# Nanobody mutations at the surface of a Streptomyces S26 signal peptidase

Target, a Streptomyces S26 family signal peptidase or one domain of it: MVENRRRRFAFEVLEVTGPSMVPTLLHGDRLVVRYGASVRRGAVVVLRHPFQQDLLVVKRAVERRPGGSWWVLGDNPYNETGDSTVYGAVPDELVLATAVLRFRPAAPDQRSLRARLSWAVSALRPLWADPSASRRLRAR

Starting nanobody (VHH): EVKLVESGGGLVQPGGSLRLSCAASGSTFSKMAAGWYRQTPGKQRDLVADIGSGGIPDYGDSVKGRFTISRDNTKNTVYLQMNSLKPEDTAVYYCYGADSRGNRYWGQGTQVTVSS

Co-folded model of the target and the binder:
Amino acid sequence: MVENRRRRFAFEVLEVTGPSMVPTLLHGDRLVVRYGASVRRGAVVVLRHPFQQDLLVVKRAVERRPGGSWWVLGDNPYNETGDSTVYGAVPDELVLATAVLRFRPAAPDQRSLRARLSWAVSALRPLWADPSASRRLRAR
Amino acid sequence: EVKLVESGGGLVQPGGSLRLSCAASGSTFSKMAAGWYRQTPGKQRDLVADIGSGGIPDYGDSVKGRFTISRDNTKNTVYLQMNSLKPEDTAVYYCYGADSRGNRYWGQGTQVTVSS
Repeated sequence: MVENRRRRFAFEVLEVTGPSMVPTLLHGDRLVVRYGASVRRGAVVVLRHPFQQDLLVVKRAVERRPGGSWWVLGDNPYNETGDSTVYGAVPDELVLATAVLRFRPAAPDQRSLRARLSWAVSALRPLWADPSASRRLRAR
Repeated sequence: EVKLVESGGGLVQPGGSLRLSCAASGSTFSKMAAGWYRQTPGKQRDLVADIGSGGIPDYGDSVKGRFTISRDNTKNTVYLQMNSLKPEDTAVYYCYGADSRGNRYWGQGTQVTVSS
């Protein structure tokens, strides 16, 4: 009989909503996350919102803070809410998972061969820890 | 941009109190995290406290229970109430701001000296 040992390595697929991780993640992307993994600087993480702990958000962990917390930012430079500039560094207890892969579902109106080929090339992307991503995306 | 000006530093006896203030110019300060770092000669700056625009504070371990950070966004000001001061708290205290673009802004610093 298979037991619950898989919970230590559990993966889950989540749907991305909202613009805070544009262009890295778009609304409607599916996000494969791994619970219980250590968080590296620059990783994309899923966390409980410190003000509304029934709300899950996805951000980039940009700076490790003393005392076991992470400073998190969205990748979208025009999204001014929902990151550590609002709620401060996020304790490790609230950082639940790292995102390892995103899948972008086909749009319902993909009709041309070019659109289908473009989708197939871009549909599945690994999500690397990227310590400079937030800075690079904001340099514009 | 944002300019930060600290005030309230000085000389105080152990066990005493000081209140630091940091006044910010610029309409974007109310959307920033703000806080305080401190530095002793020859060492890196250490986080003392910070507070997000949502008002939840965070503290360095050595100051928890003794220091209180607060902000008044109508005055573009961040305060650090420092109680039960110890000689180890002697440092230059720097106000900082952090925005969602990843930029950090620093004041020029104010000296706090705790000495009998």

The target site combines strand residues Glu63, Arg65 and Trp71, helical stretches at Ser84–Tyr87 and Leu137–Ala139, and loop residues including Phe51, Pro77 and Tyr78. Initially, the binder's CDR1 and CDR2 make backbone hydrogen bonds to target Thr85 and Val86, and its Asp50 and Arg104 form salt bridges with target Arg65 and Glu63, respectively.

All structures and effects are computed by comparing predicted interfaces, and none is measured. Numbering is sequential along each chain, not by an antibody scheme. Mutations are always in the binder, and each design is built on and compared with the best so far, called the working design.

## The charged contacts

The D50E/Y96D/R101L variant probably binds the target about as well as the starting nanobody, which remains the working design. Binder Glu50 keeps the salt bridge to target Arg65, and Asp96 makes no stable contact. Leu101 lies against target Arg138, as the arginine did, and adds Pro77, while binder Gly54 loses its backbone hydrogen bond to target Val86.

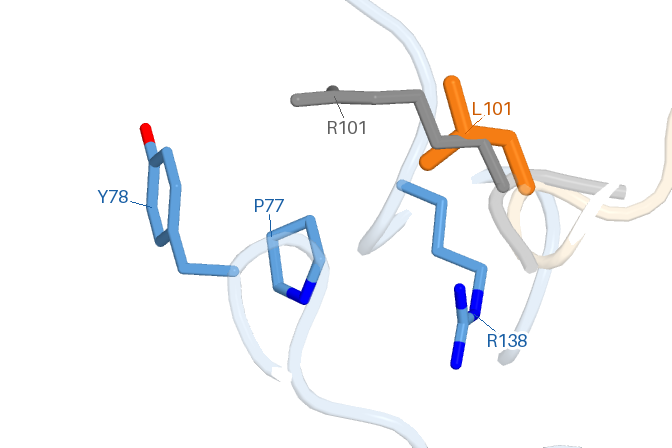
R101L near target Pro77, Tyr78 and Arg138, with the old side chain gray, the new one orange and target residues blue. Each close-up shows one of several predicted models, with close polar atoms joined by dashes; the text goes by what most predictions agree on, which may be fewer bonds.

## CDR1 and CDR2 around target Phe51 and Thr85

Benchmarked against the working design, M32F/G54L ranks higher for predicted binding and is carried forward. Binder Met32 only grazed target Thr85, whereas Phe32 rests on Thr85 and Val86. Leu54 trades the glycine's backbone bond to target Val86 for contact with Phe51. Binder Leu47 and Asp58 also engage target Arg65, although Ser53 loses its bonds to Thr85. Added nonpolar burial plausibly explains the gain.

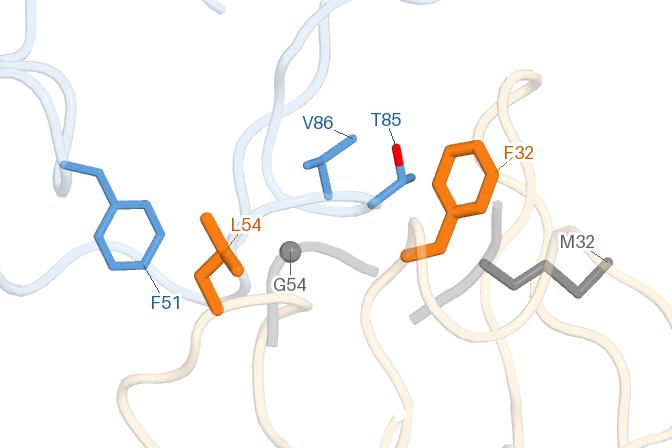
M32F/G54L beside target Phe51, Thr85 and Val86.

If the binder takes on T28I/I56L, its engagement with the target will likely be enhanced, and both mutations are kept. Binder residue 28 has no lasting contact in either form. Ile56 only brushed target Phe51, while Leu56 packs against Pro50 and Phe51. Leucine branches farther from the backbone and may fit this nonpolar patch better, although its effect is not isolated.

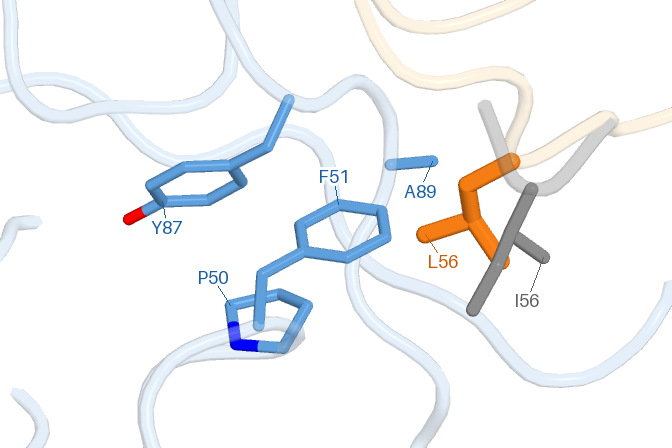
I56L with target Pro50, Phe51, Tyr87 and Ala89.

For S53A/L56V, the predicted strength of binding shrinks sharply, and no reliable complex emerges. Alanine removes the hydroxyl from binder Ser53, which hydrogen-bonded to the backbone of target Val86. Valine is shorter than Leu56 and may not reach target Pro50 and Phe51.

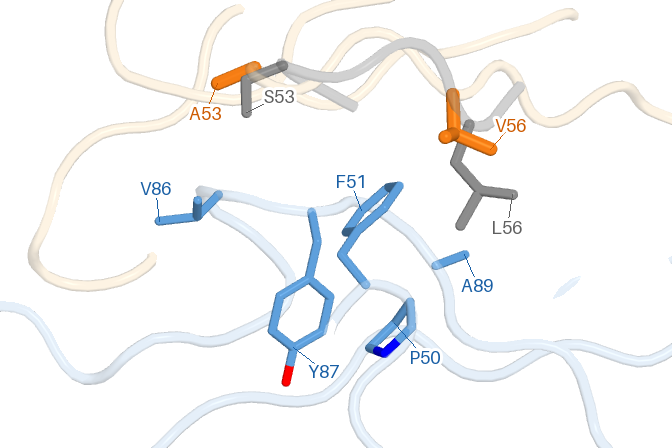
S53A/L56V near target Pro50, Phe51, Val86 and Tyr87.

## The contacts of target Thr85, Trp71 and Arg65

The F32L/Y96L variant probably binds far worse, and its position on the target is uncertain. Both mutations replace an aromatic ring with leucine. Binder Phe32 covered target Thr85 and Val86, whereas Tyr96 only skimmed Trp71, so Phe32 is the more plausible loss.

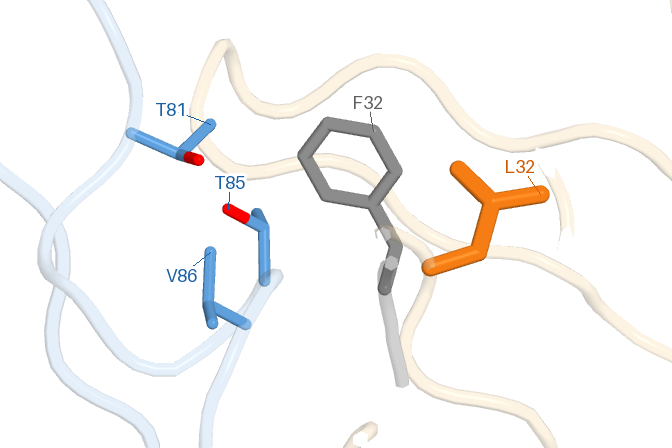
F32L, laid onto the earlier design's pose, near target Thr81, Thr85 and Val86.

Against the working design, R101T/R104K ranks far lower for predicted binding, with no dependable placement. Binder Arg101 had only marginal contact with target Pro77 and Tyr78, but Arg104 paired with Glu63 and lay on Trp71. Lysine keeps the charge without the flat guanidinium group, which may matter more than relieving repulsion from nearby target Arg65 would, and lysine does not relieve that either.

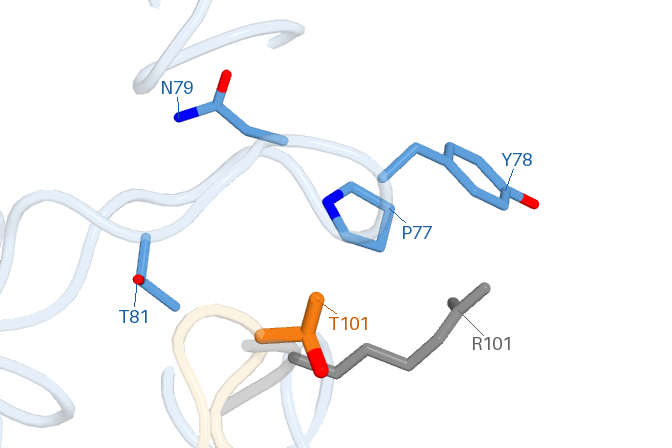
R101T, laid onto the earlier design's pose, near target Pro77, Tyr78, Asn79 and Thr81.

With L56I/D58S, engagement will likely be severely impaired, and the complex cannot be modelled with confidence. Binder position 56 reverts to the isoleucine that scarcely reached target Phe51. Ser58 lacks the charge of Asp58, which formed a salt bridge with target Arg65 and also contacted Ser69 and Ala89.

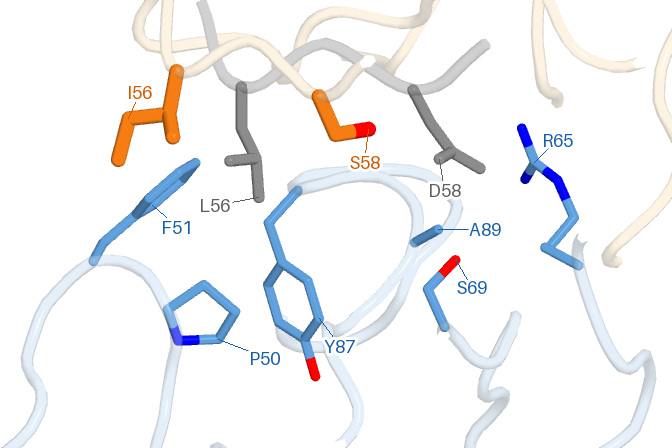
L56I/D58S among target Pro50, Phe51, Arg65, Ser69 and Ala89.

For G52S/S53A/A98Y, predicted binding grows stronger, and this becomes the working design. Binder Ser52 hydrogen-bonds to the backbone of target Val86 and packs against Tyr87, both of which glycine hardly met. Ala53 shifts its backbone pairing from target Val86 to Thr85. Tyr98 keeps the alanine's Thr85 contact and adds a hydrogen bond to target Trp71.

Elsewhere, binder Ala33 settles against target Trp71 and Thr85, and Tyr37 bonds to Arg65, while Phe32 and Asp58 shed some contacts. S53A is therefore compatible with a gain here, perhaps because Ser52 takes over the bond to target Val86.

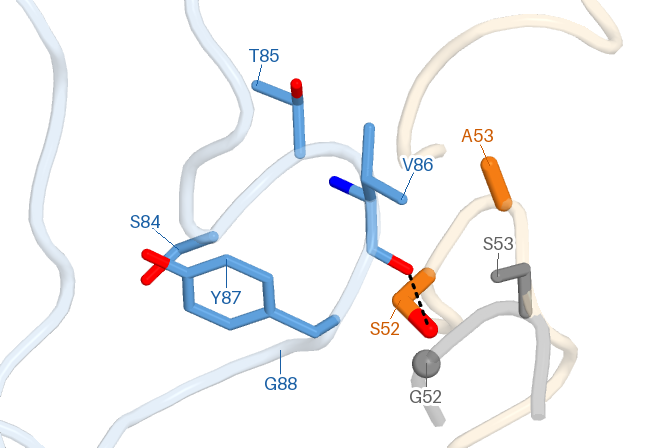
G52S/S53A along target Ser84, Thr85, Val86, Tyr87 and Gly88.

## CDR3 and the target's C-terminal segment

The F32I/N103F variant probably binds far worse. Binder Ile32 loses the phenylalanine's contact with target Thr85, and neighbouring Ala33 loses its packing and backbone bond there. Phe103 still lies against target Arg138 but lacks the asparagine's hydrogen bond to its backbone. The design thus appears to loosen at two separate points.

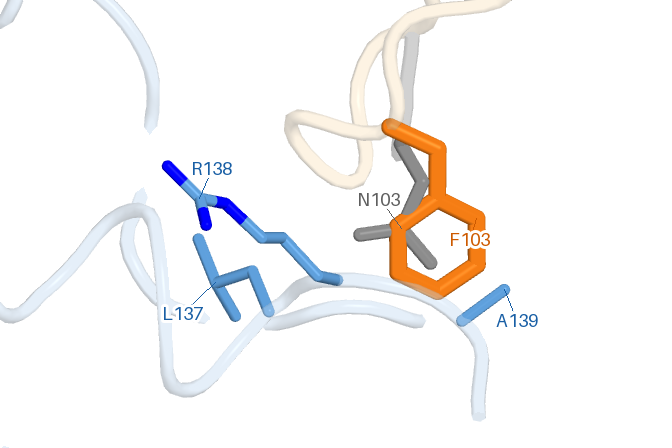
N103F beside target Leu137, Arg138 and Ala139.

Compared with the working design, N103W/R104H ranks much lower for predicted binding. Binder Trp103 leaves target Arg138 for Pro77 and Arg136, and His104 gives up the Glu63 salt bridge to contact Arg136 and Leu137. Binder Arg101 loses its hold on target Pro77 and Arg138. New contacts from binder Tyr105 and Trp106 apparently do not compensate for this rearrangement.

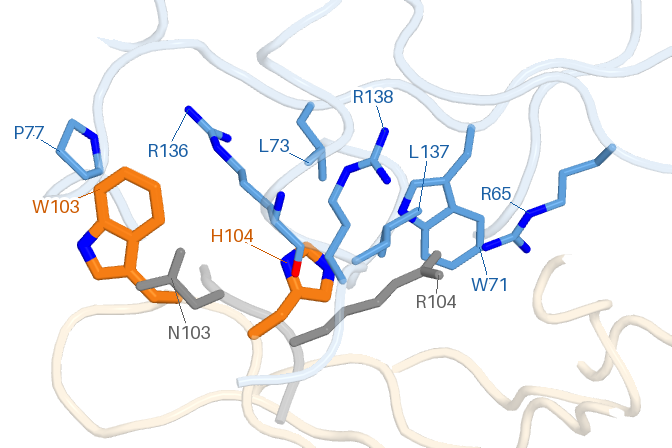
N103W/R104H with target Arg65, Trp71, Pro77, Arg136, Leu137 and Arg138.

## Around target Trp71 and the Ser84–Tyr87 helix

If the binder takes on A33L/S52M/Y59S, engagement will likely be greatly impaired, and no convincing arrangement is found. Binder Ala33 sat against target Trp71 and Thr85, and Ser52 bonded to the Val86 backbone, so larger side chains may crowd this close approach. Tyr59 had only a faint contact with target Pro66.

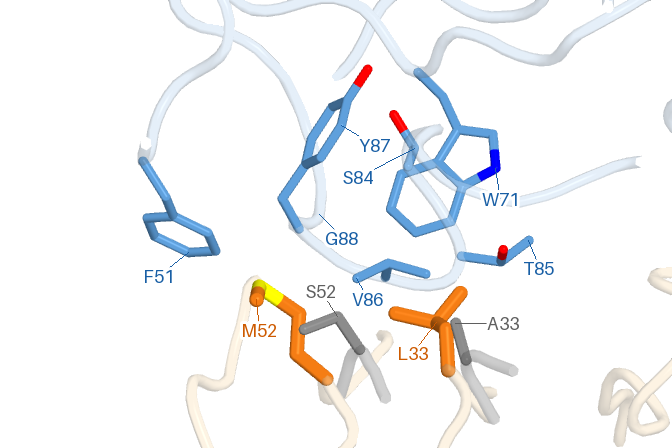
A33L/S52M near target Trp71, Thr85, Val86 and Tyr87.

For A53I/D58S, predicted binding falls steeply, leaving the binding mode unresolved. A bulky isoleucine could obstruct the backbone pairing of binder residue 53 with target Thr85. Ser58 again removes a salt bridge to target Arg65, and either change could account for the drop.

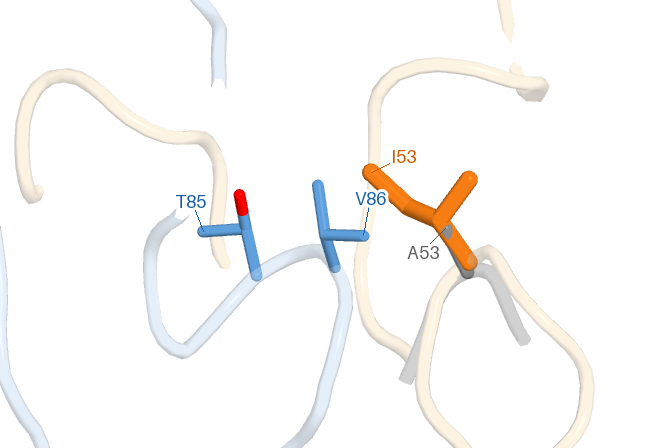
A53I next to target Thr85 and Val86.

The Y59V/Y98F variant probably binds much more weakly. Binder Val59 gives up only slight contact with target Pro66. Phe98 packs against target Trp71 and Thr85 but cannot make the tyrosine's hydrogen bond. Binder Ala33 loses its packing and Tyr37 its bond to target Arg65, despite gains at Val86. The Tyr98 hydroxyl may help position this whole face.

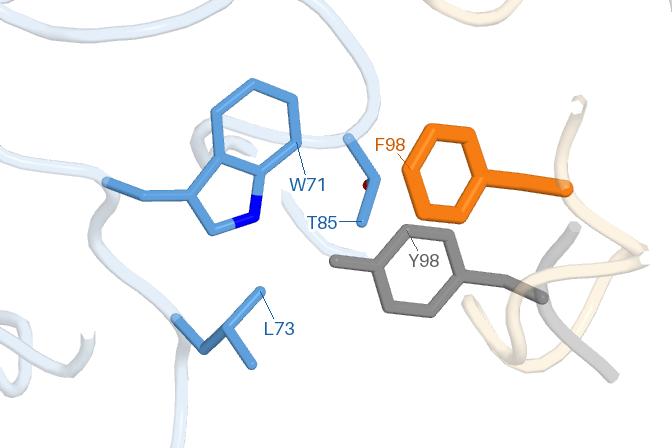
Y98F with target Trp71, Leu73 and Thr85.

Benchmarked against the working design, A33T/R101Y ranks far lower for predicted binding. Binder Thr33 keeps the alanine's contacts and adds hydrogen bonds to the backbone of target Ser84, Thr85, Val86 and Gly88, but Ser52 loses its Val86 bond. Arg101 had lain across target Pro77, Tyr78 and Arg140 and bonded to the Arg138 and Arg140 backbone. Tyr101 retains only its own backbone's bond to Arg138, so these losses seem to outweigh the added bonds.

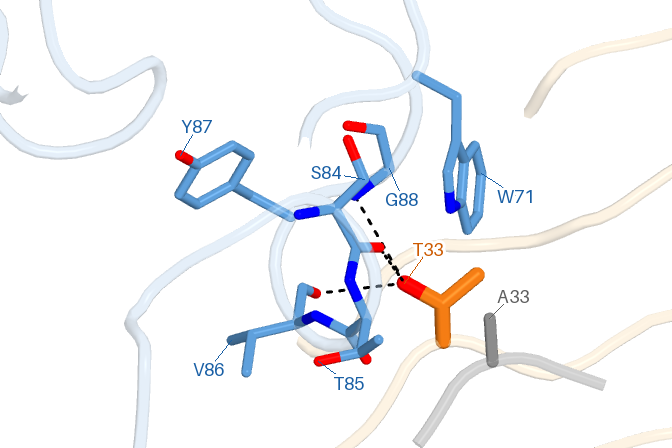
A33T against target Trp71 and the Ser84–Gly88 stretch.

With D50Q/S52P, engagement will likely be strongly impaired, and the model offers no trustworthy complex. Glutamine removes the charge with which binder Asp50 paired with target Arg65. Proline removes the Ser52 hydroxyl beside target Val86 and may also distort CDR2.

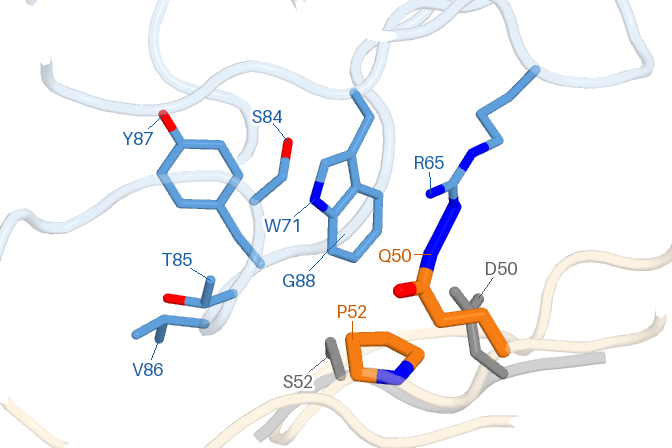
D50Q/S52P near target Arg65, Trp71, Val86 and Tyr87.

For D50E/L54Y/N103T, predicted binding weakens greatly, with no well-defined placement. Binder Leu54 fitted among target Phe51, Val86 and Tyr87, where tyrosine may be too large. Threonine may not reproduce the bond from binder Asn103 to the target Arg138 backbone. Glu50 kept the Arg65 salt bridge earlier, making it a less obvious cause, although its surroundings have since changed.

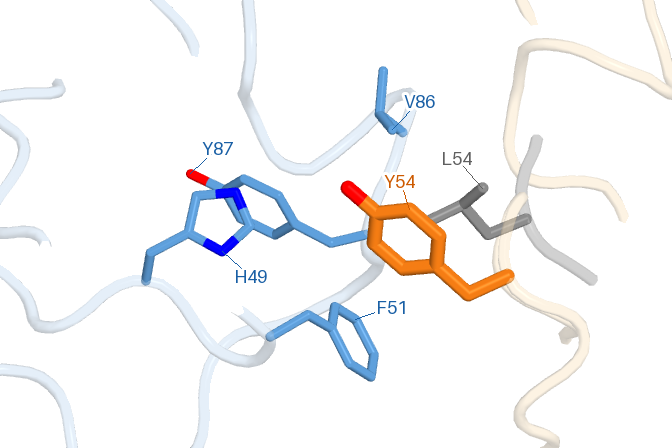
L54Y beside target His49, Phe51, Val86 and Tyr87.

The D50L/Y98R variant probably binds far worse and cannot be placed reliably. Binder Asp50 and Tyr98 both contacted target Trp71. The mutations remove the acid paired with target Arg65 and introduce a positive charge nearby, a combination likely to be electrostatically unfavourable.

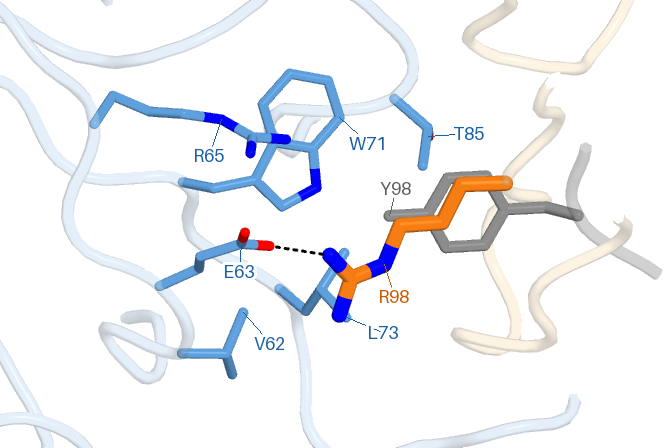
Y98R near target Glu63, Arg65, Trp71, Leu73 and Thr85.

Against the working design, F32L/Y98A ranks much lower for predicted binding. Binder Leu32 makes no stable contact, and Ala98 only grazes target Thr85, with no bond to Trp71. Binder Ala33 loses its backbone bond to target Thr85, and Tyr37 and Leu47 disengage from Arg65. New hydrogen bonds from binder Ser100 and Arg101 do not appear to replace the two rings.

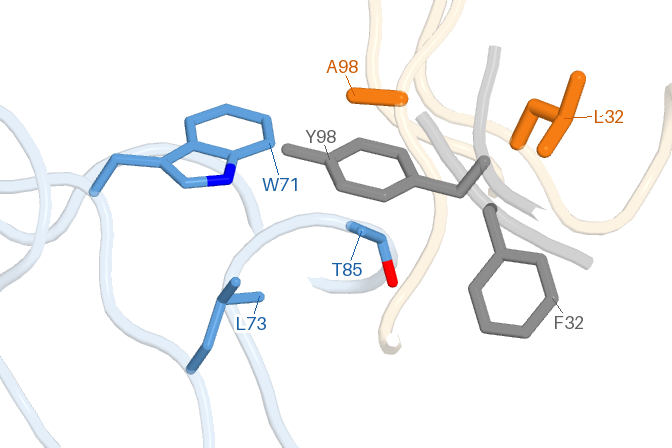
F32L/Y98A with target Trp71, Leu73 and Thr85.

## The complete interface

The best design overall carries T28I/M32F/G52S/S53A/G54L/I56L/A98Y. It ranks far above the starting nanobody for predicted binding, and its modelled interface is moderately confident.

Final sequence: EVKLVESGGGLVQPGGSLRLSCAASGSIFSKFAAGWYRQTPGKQRDLVADISALGLPDYGDSVKGRFTISRDNTKNTVYLQMNSLKPEDTAVYYCYGYDSRGNRYWGQGTQVTVSS

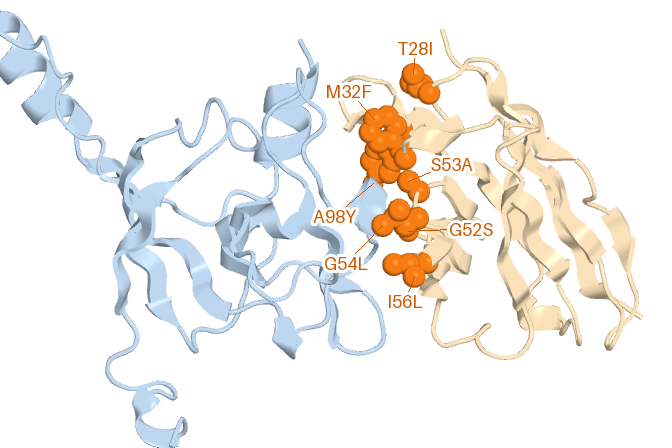
The whole final complex, with the target pale blue, the binder pale orange and side chains that differ from the start as orange spheres.

Because every design combines mutations, the preferences at single positions are inferences. Around target Thr85 and Trp71, the predictions favor aromatic binder residues: phenylalanine at 32 and tyrosine, with its hydroxyl, at 98. Between them and the target helix they favor small residues, with Ala33 and Ala53 pairing with the Thr85 backbone and Ser52 bonding to Val86. Leucines at binder 54 and 56 suit the nonpolar patch formed by target Phe51 and Tyr87.

Target Arg65 is best met by acids at binder 50 and 58, supported by framework Tyr37 and Leu47, while target Glu63 pairs with binder Arg104. In CDR3, the predictions favor Arg101 and Asn103 for hydrogen bonds to the target backbone around Arg138, although a design with leucine at 101 was tolerated on the starting sequence.

The predictions disfavor designs that enlarge binder residues 33, 52, 53 or 54, put aliphatic side chains at 32, place valine or isoleucine at 56, neutralise either acid, or replace Tyr98, Asn103 or Arg104. They favor added contacts that leave the backbone pairing and salt bridges intact.